Side-chain swaps in a minibinder against a DUF2190 protein

A tyrosine on a loop was the only aromatic residue at the site examined here, among a mixture of aliphatic, polar and charged neighbours. It belonged to the target, a DUF2190 domain-containing protein from Alphaproteobacteria.

Target sequence: MSTLGTIKNFTSAGAIAPYRIVAAGASDGIVKQATAANDKLLGCTGIGRVDTADKRIDVCLDGPQKIEFGGDVEFGDPLTSDADGRAVVAEPAAGANARVVGTALESGGLGVIGDVHIVPSTLQG

The starting binder, a helical design of 65 residues, had no reliably predicted position on the target.

Starting sequence: MSAEEAKQMAEQAESPAEAIHAFQNMIEQHAKQTGQTGEQVVDQFDEQVDAFLDVVEEKEKKMEE

Here is the predicted structure of the unmutated complex.
Amino acid sequence: MSTLGTIKNFTSAGAIAPYRIVAAGASDGIVKQATAANDKLLGCTGIGRVDTADKRIDVCLDGPQKIEFGGDVEFGDPLTSDADGRAVVAEPAAGANARVVGTALESGGLGVIGDVHIVPSTLQG
Amino acid sequence: MSAEEAKQMAEQAESPAEAIHAFQNMIEQHAKQTGQTGEQVVDQFDEQVDAFLDVVEEKEKKMEE
């Protein structure tokens, strides 16, 4: 039987919405909703959510997961975070780095809850 | 679905990942059928999601040892 991915429990640094990208917070075991492509992207919340700091939150760290799109995304695109922790196509400027949370497994536009293969990495323009 | 049914779904899954994936598929299907966003559906089923995730957390604790 194939695995569906790894999920780990962390402590929130603040509110984190469902279907948003999660980034490392200020110290070990602390996570936050991602706000930028250069955040240390770890995975996503899926259906989990918290409304404040110091709450426990499950983070999907790999495998096929759902993330809300923050704009137009095509099947196969490398994805990073916008200011609200939604998935957008990673397009780092020449010489710049973008953290990639994963690869789009479907096409869609703003607000779509899209399939993403969570494979955190770094892309350089 | 009731909160109790959501708990049962989490309890019966072999792993936390299987439980999460199954519940997410249900949420996605509802969102597609109603034209809602995933966040809107999760908010609509707030009690069910909380109950489900409480059980998932217990499964995760058991797997740490």

All structures and binding outcomes here were predicted by computer, and none was measured. Each trial made its swaps in the running best, the most favorable binder up to that point.

Trial 1. With threonine in place of Ser15, asparagine in place of Gln24 and methionine in place of Glu60, the binder was predicted to bind more favorably than the starting design. A defined pose emerged. Asn24, on helix 2, hydrogen-bonded to target Tyr19 and lay against target Lys66, while Met60, on helix 4, met the hydrophobic target Leu4. Thr15, in a loop, made no lasting contact. All three swaps were kept, their separate contributions unknown.

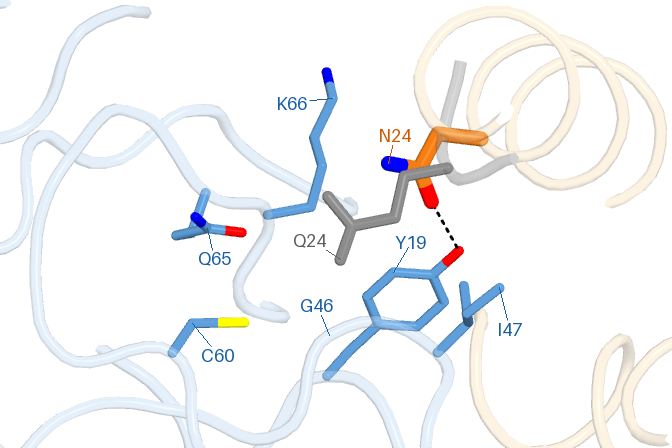
Asparagine (orange) in place of Gln24 (gray), with target residues including Tyr19, Gln65 and Lys66 in blue. Here and below, any dashes link polar atoms that lie close in one sampled model; only those that persist from model to model count as bonds in the text.

Trial 2. Taken as a pair, histidine in place of Phe23 and histidine in place of Gly38 were predicted to make binding far less tight. The pose became uncertain. Phe23 had rested on target Ile47, and Gly38, on helix 3, had grazed target Tyr19, Glu68 and Ile113. A polar ring may have suited the isoleucine poorly, or found little room where glycine had been.

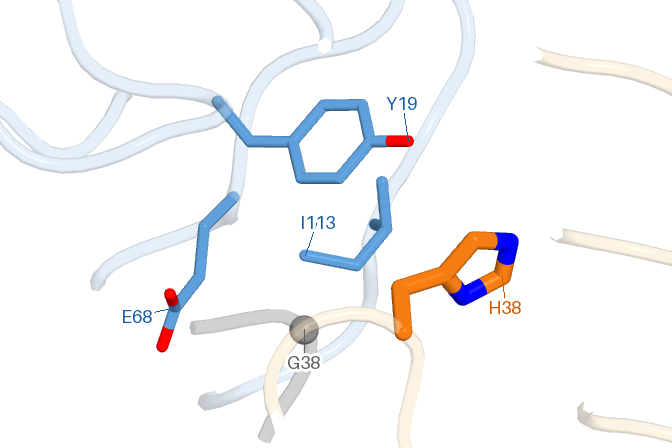
Histidine in place of Gly38, with target Tyr19, Glu68 and Ile113.

Trial 3. Glycine in place of Ala17 and valine in place of Leu53 rendered the binder far weaker in predicted binding, with no dependable pose. Ala17 had lain along target Ser2, Thr3 and Leu4, and Leu53 against target Ile47. Both swaps trimmed nonpolar surface and brought in residues less suited to a helix, and either effect could explain the loss.

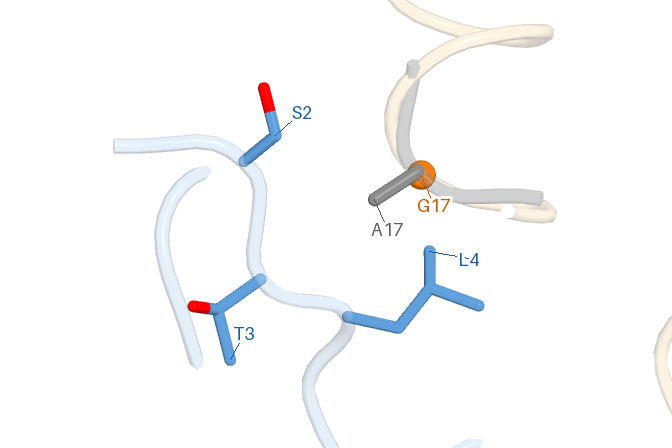
Glycine in place of Ala17, laid onto the earlier pose, with target Ser2, Thr3 and Leu4.

Trial 4. Predicted affinity for the variant with methionine in place of both Ile20 and Phe23 went up. On helix 2, Met20 retained the contact with target Leu4 and also reached target Ile47, which Met23 touched as the phenylalanine had. Binder Val49 joined them there. Flexible, unbranched side chains may have fitted more closely around the isoleucine. Both swaps were carried forward.

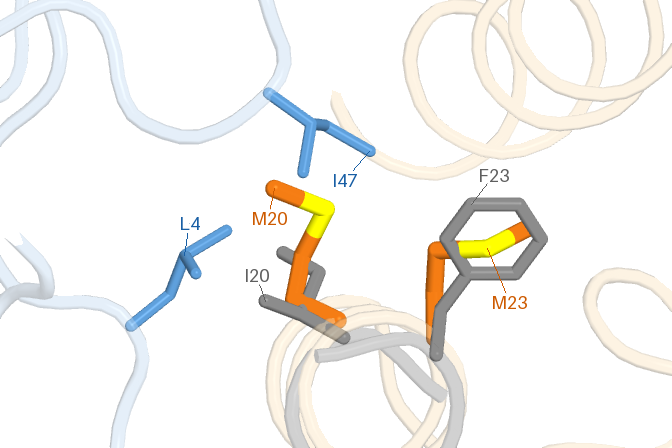
Methionines in place of Ile20 and Phe23, with target Leu4 and Ile47.

Trial 5. After a return to isoleucine in place of Met20, glutamine in place of Asn24 and glutamate in place of Met60, computed affinity was far lower. The binder could no longer be placed reliably. Met20 had touched target Leu4 and Ile47, Asn24 had hydrogen-bonded to target Tyr19, and Met60 had by then settled on target Ile7, so the reversal probably disturbed several footholds at once.

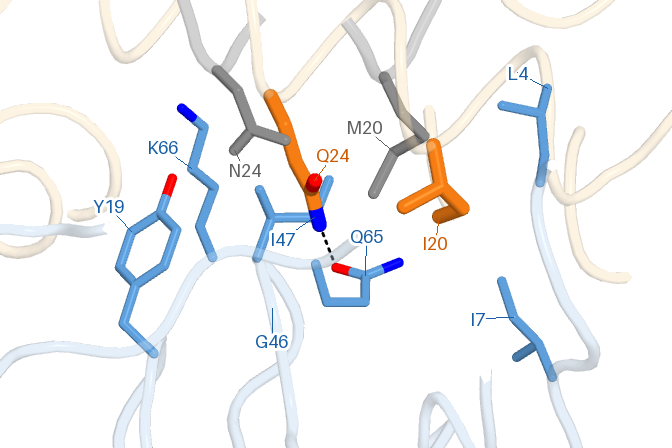
Glutamine in place of Asn24 and isoleucine in place of Met20, with target residues including Leu4, Tyr19 and Ile47.

Trial 6. All told, the variant with alanine in place of Glu28 and glutamate in place of Asp50 was predicted to bind more weakly. Glu28 had formed a salt bridge with target Lys66, and Asp50 with target Arg49. Ala28 still touched target Lys66 and Ile113 but offered no charge, while Glu50 kept the charge yet found no steady partner, suggesting that length mattered too. The pose shifted, and binder Glu39 lost its bridge to target Arg20.

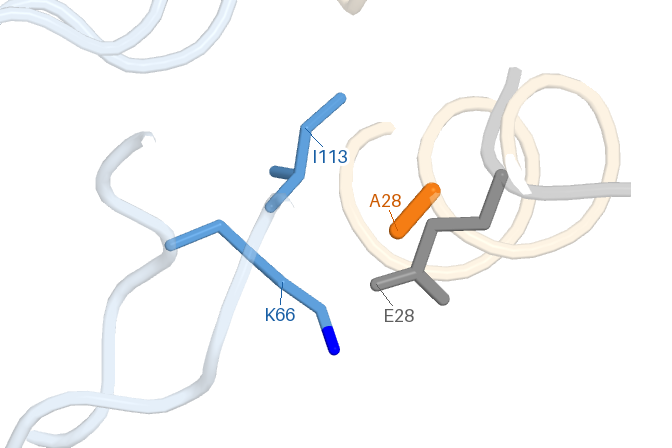
Alanine in place of Glu28, with target Lys66 and Ile113.

Trial 7. In simulations of the complex, the variant with glutamine in place of Asn24 and lysine in place of Asp46 was predicted to bind far less favorably than the running best. In an altered pose, Gln24 hydrogen-bonded to target Gln65 instead of Tyr19. Asp46, on helix 4, had held target Arg49 through a salt bridge and a backbone hydrogen bond. Lysine set a positive charge beside that arginine and probably repelled it.

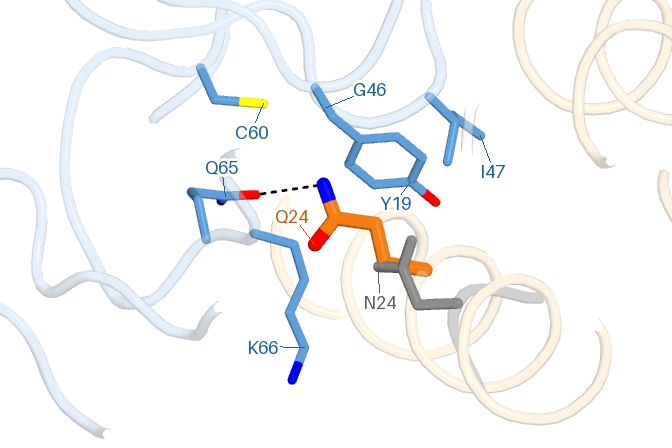
Glutamine in place of Asn24, with target residues including Tyr19, Ile47, Gln65 and Lys66.

Trial 8. Taken together, methionine in place of His21 and phenylalanine in place of Met26 were expected to tighten binding. Neither of the old helix 2 residues had engaged the target steadily. Met21 now lay across target Pro64, Gln65 and Lys66, and binder Thr15 gained a hydrogen bond to the backbone of target Thr3. Phe26 made no lasting contact, so any effect it had was presumably indirect. Both swaps were kept.

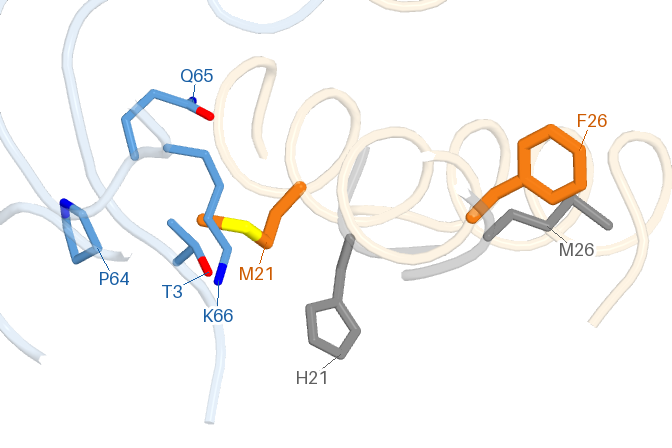
Methionine in place of His21 and phenylalanine in place of Met26, with target Thr3, Pro64, Gln65 and Lys66.

Trial 9. Phenylalanine in place of Met23, serine in place of Asn24 and glutamate in place of Asp46 left the binder about equally potent in predicted binding. Each preserved much of the old role: Phe23 touched target Ile47, Ser24 made a backbone hydrogen bond with target Tyr19, and Glu46 paired with target Arg49. Target Lys66 lost its bridge to binder Glu28 but gained a hydrogen bond with binder Asn25, perhaps in compensation. The swaps were not kept.

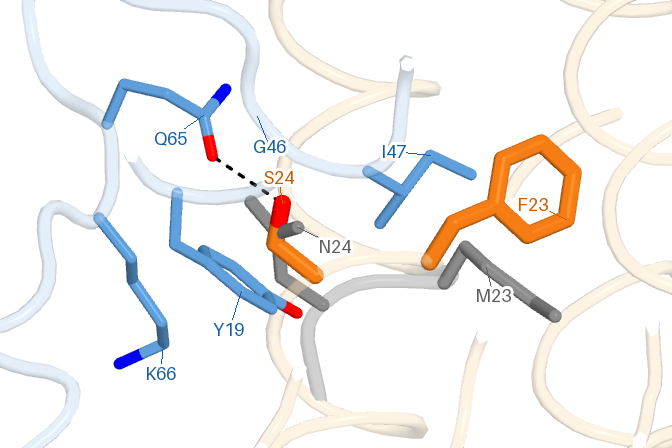
Serine in place of Asn24 and phenylalanine in place of Met23, with target residues including Tyr19, Ile47 and Lys66.

Trial 10. Predicted affinity for the variant with lysine in place of Glu39 and alanine in place of Asp50 went down. Lys39, on helix 3, rested on target Ala17 and Pro18 but could not replace the salt bridge to target Arg20, and Ala50 gave up the one to target Arg49. Binder Asp43 paired with Arg49 instead, apparently without making up the difference.

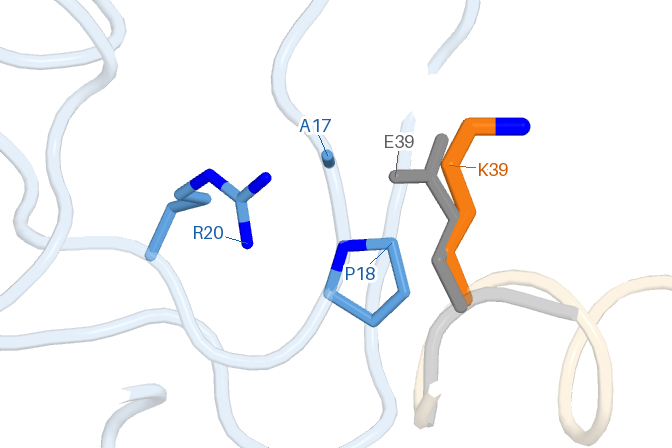
Lysine in place of Glu39, with target Ala17, Pro18 and Arg20.

Trial 11. After serine was put in place of Pro16 and asparagine in place of Asp50, modelled affinity was far lower. Position 16, on helix 2, only brushed the target before and after. Asparagine resembled aspartate in shape but lacked the charge to bridge to target Arg49. The binder moved, and its Met23 left target Ile47. Loss of the charge, or of proline's rigidity, may have been responsible.

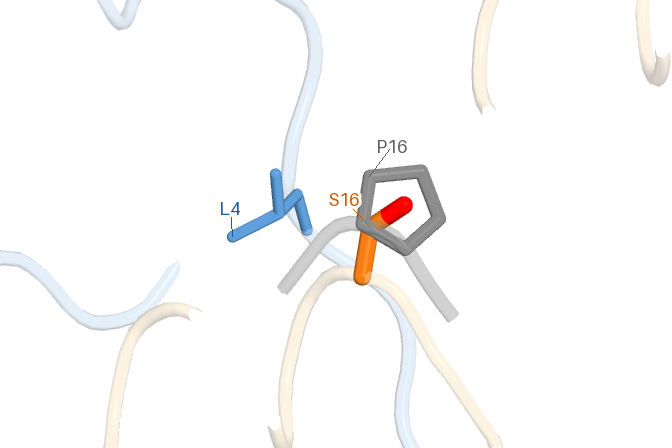
Serine in place of Pro16, with target Leu4 and the old binder laid onto the new pose.

Trial 12. Overall, the variant with isoleucine in place of Pro16 and methionine in place of Val42 was computed to bind far more weakly. No convincing pose remained. Pro16 had only skimmed target Ile7, whereas Val42, on helix 3, had nestled against target Pro18 and Arg49. The longer methionine might have crowded that spot, though the proline was again lost as well.

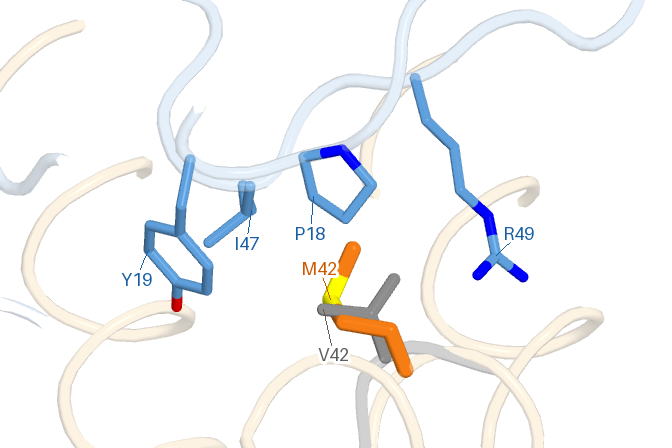
Methionine in place of Val42, with target Pro18, Tyr19, Ile47 and Arg49.

Trial 13. In simulations, the variant with phenylalanine in place of Met23 and lysine in place of Ala31 was predicted to bind far less favorably, and its placement was uncertain. Phenylalanine had already been tolerated against target Ile47 in trial 9, which made the lysine the likelier cause. Ala31, on helix 2, had lightly touched target Ile113, an awkward neighbour for a long, charged side chain.

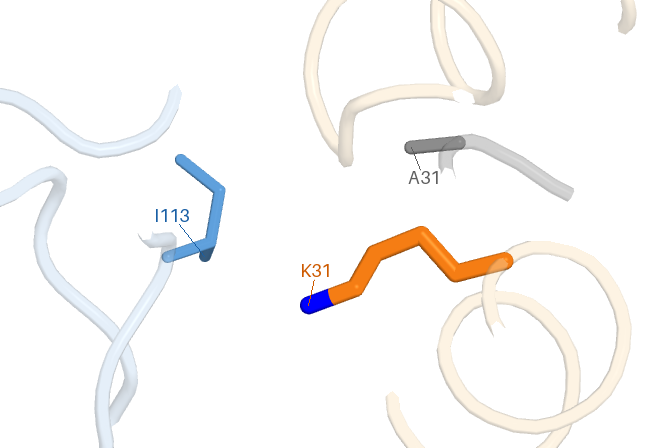
Lysine in place of Ala31, with target Ile113.

Trial 14. Taken as a whole, the variant with tryptophan in place of Asn24 and asparagine in place of Glu57 was predicted to bind far less tightly. It had no settled pose. Asn24 had hydrogen-bonded to target Tyr19 and Gln65, in a space probably too small for an indole ring. Glu57, on helix 4, had touched the similarly charged target Asp58, but any benefit from easing that repulsion went unseen.

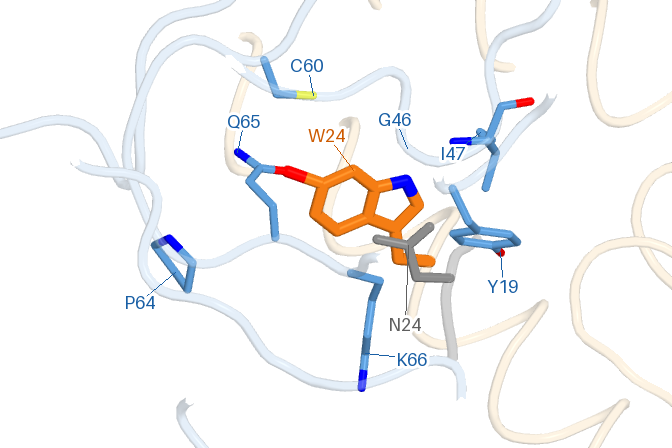
Tryptophan in place of Asn24, with target residues including Tyr19, Gln65 and Lys66.

Trial 15. Asparagine in place of Thr15, valine in place of Pro16 and arginine in place of Glu28 rendered the binder less potent in modelled binding. Asn15 lost the hydrogen bond to target Thr3, while Val16 met target Leu4. Arg28 paired with target Glu106 and hydrogen-bonded to the backbone of target Ile113, but brought a like charge to target Lys66, the glutamate's former partner. The new contacts apparently did not repay the losses.

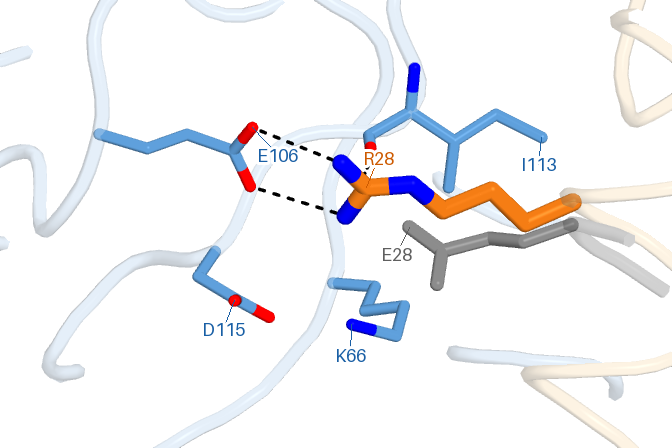
Arginine in place of Glu28, with target Lys66, Glu106, Ile113 and Asp115.

Trial 16. Predicted affinity for the variant with aspartate in place of Glu28 and glutamine in place of Glu65 rose. Asp28 kept the salt bridge to target Lys66 and lay against that residue, without the old closeness to target Glu106. The shorter acid plausibly preserved an attraction while shedding a repulsion. Binder position 65, at the chain's end, made no steady contact either way. Both swaps were carried forward.

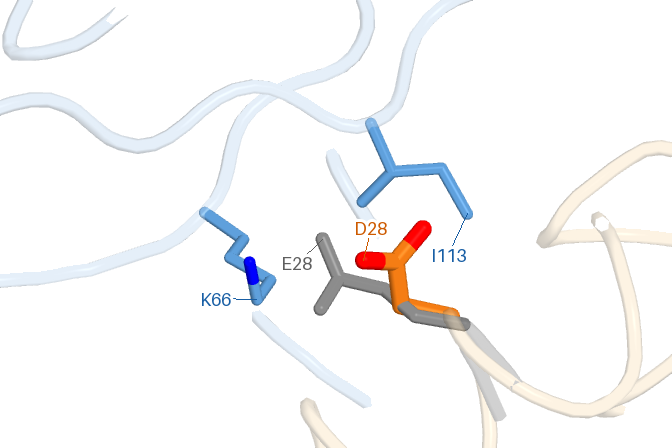
Aspartate in place of Glu28, with target Lys66 and Ile113.

Trial 17. After asparagine was put in place of Thr15 and tryptophan in place of Val49, expected affinity was far lower. No trustworthy pose was found. Thr15 had hydrogen-bonded to the backbone of target Thr3, and Val49, on helix 4, had fitted against target Ile47 and Arg49. Since Asn15 had accompanied a milder decline in trial 15, tryptophan's bulk seemed the larger problem.

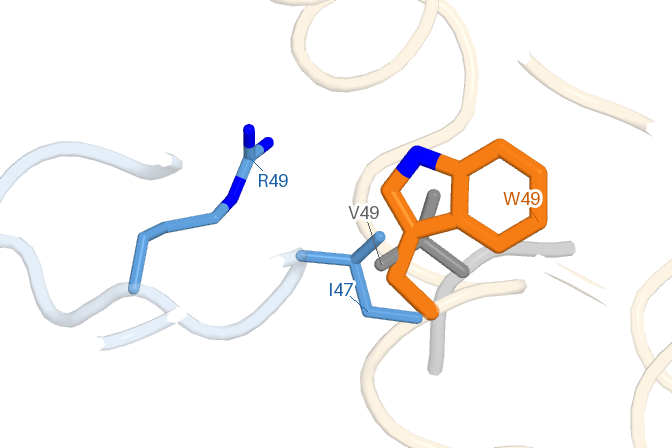
Tryptophan in place of Val49, with target Ile47 and Arg49.

Trial 18. All told, the variant with arginine in place of Asn24 and lysine in place of Met60 was predicted to bind far more weakly, with no clear position on the target. Asn24 had sat against target Tyr19 and Lys66, and Met60 against target Ile7, Lys8 and Asp58. Each swap would have put positive charge near a target lysine, and the arginine may also have been too large.

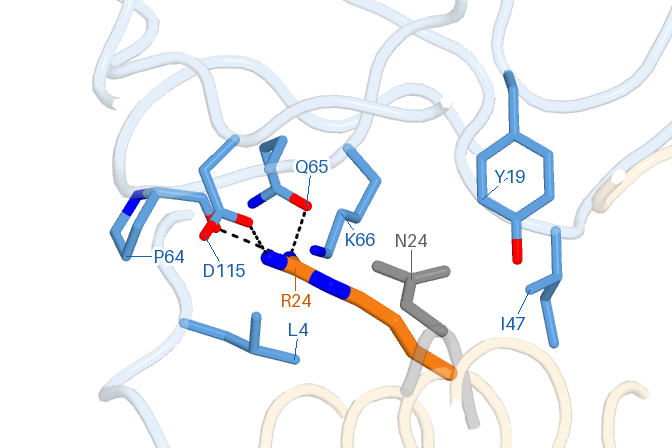
Arginine in place of Asn24, with target residues including Tyr19, Gln65 and Lys66.

Trial 19. In simulations of the complex, the variant with asparagine in place of Met21 and alanine in place of Phe52 was computed to bind more favorably than the running best. Asn21 exchanged contacts with target Gln65 and Lys66 for a hydrogen bond to the backbone of target Pro64. Ala52 scarcely reached target Ile47, where the phenylalanine had rested, while binder Met20 gained target Gly46. Binder Asp46 lost its hold on target Arg49, so the contacts explained the gain only in part. Both swaps were kept.

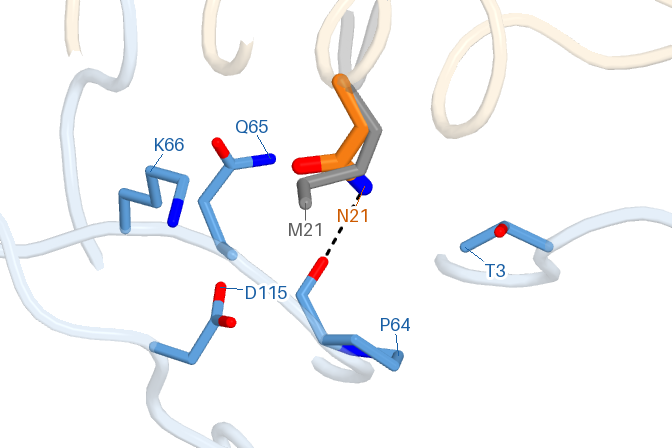
Asparagine in place of Met21, with target residues including Pro64, Gln65 and Lys66.

The design from trial 19 was the best overall, with a confidently modelled interface and far better predicted binding than the start.

Final sequence: MSAEEAKQMAEQAETPAEAMNAMNNFIDQHAKQTGQTGEQVVDQFDEQVDAALDVVEEKMKKMEQ

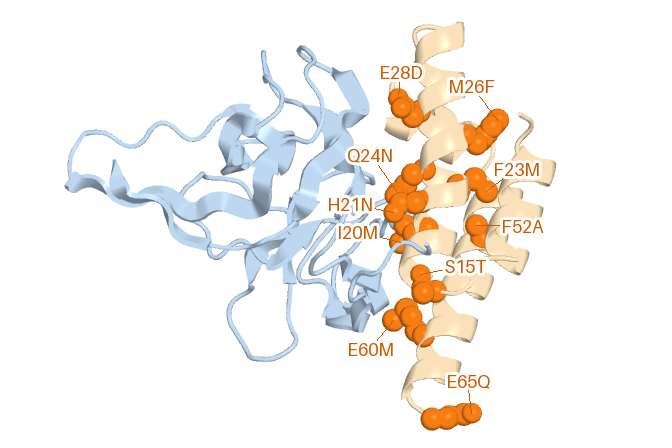
The whole final complex, with the target in pale blue, the binder in pale orange and side chains that differ from the start as orange spheres.

Because swaps always came in groups, the lessons for single positions remained inferences. The predictions favored a nonpolar cluster of binder Met20, Met23, Val49 and Leu53 around target Ile47, with phenylalanine also tolerated at 23. Further out, they favored the compact Val42 against target Pro18, and Met60 against target Ile7 and Lys8.

Among polar contacts, they favored a small hydrogen-bonding side chain, asparagine or serine, at binder position 24 beside target Tyr19, with Thr15 and Asn21 bonding to the target's backbone. Acids suited the target's basic residues: binder Asp28 for Lys66, Glu39 for Arg20 and Asp50 for Arg49.

The predictions went against designs with longer or bulkier side chains at binder positions 24, 42 or 49, positive charge at 24, 28, 31, 39, 46 or 60, histidines at 23 and 38, trimmed side chains at 17 and 53, or any of the replacements tried for Pro16 and Asp50.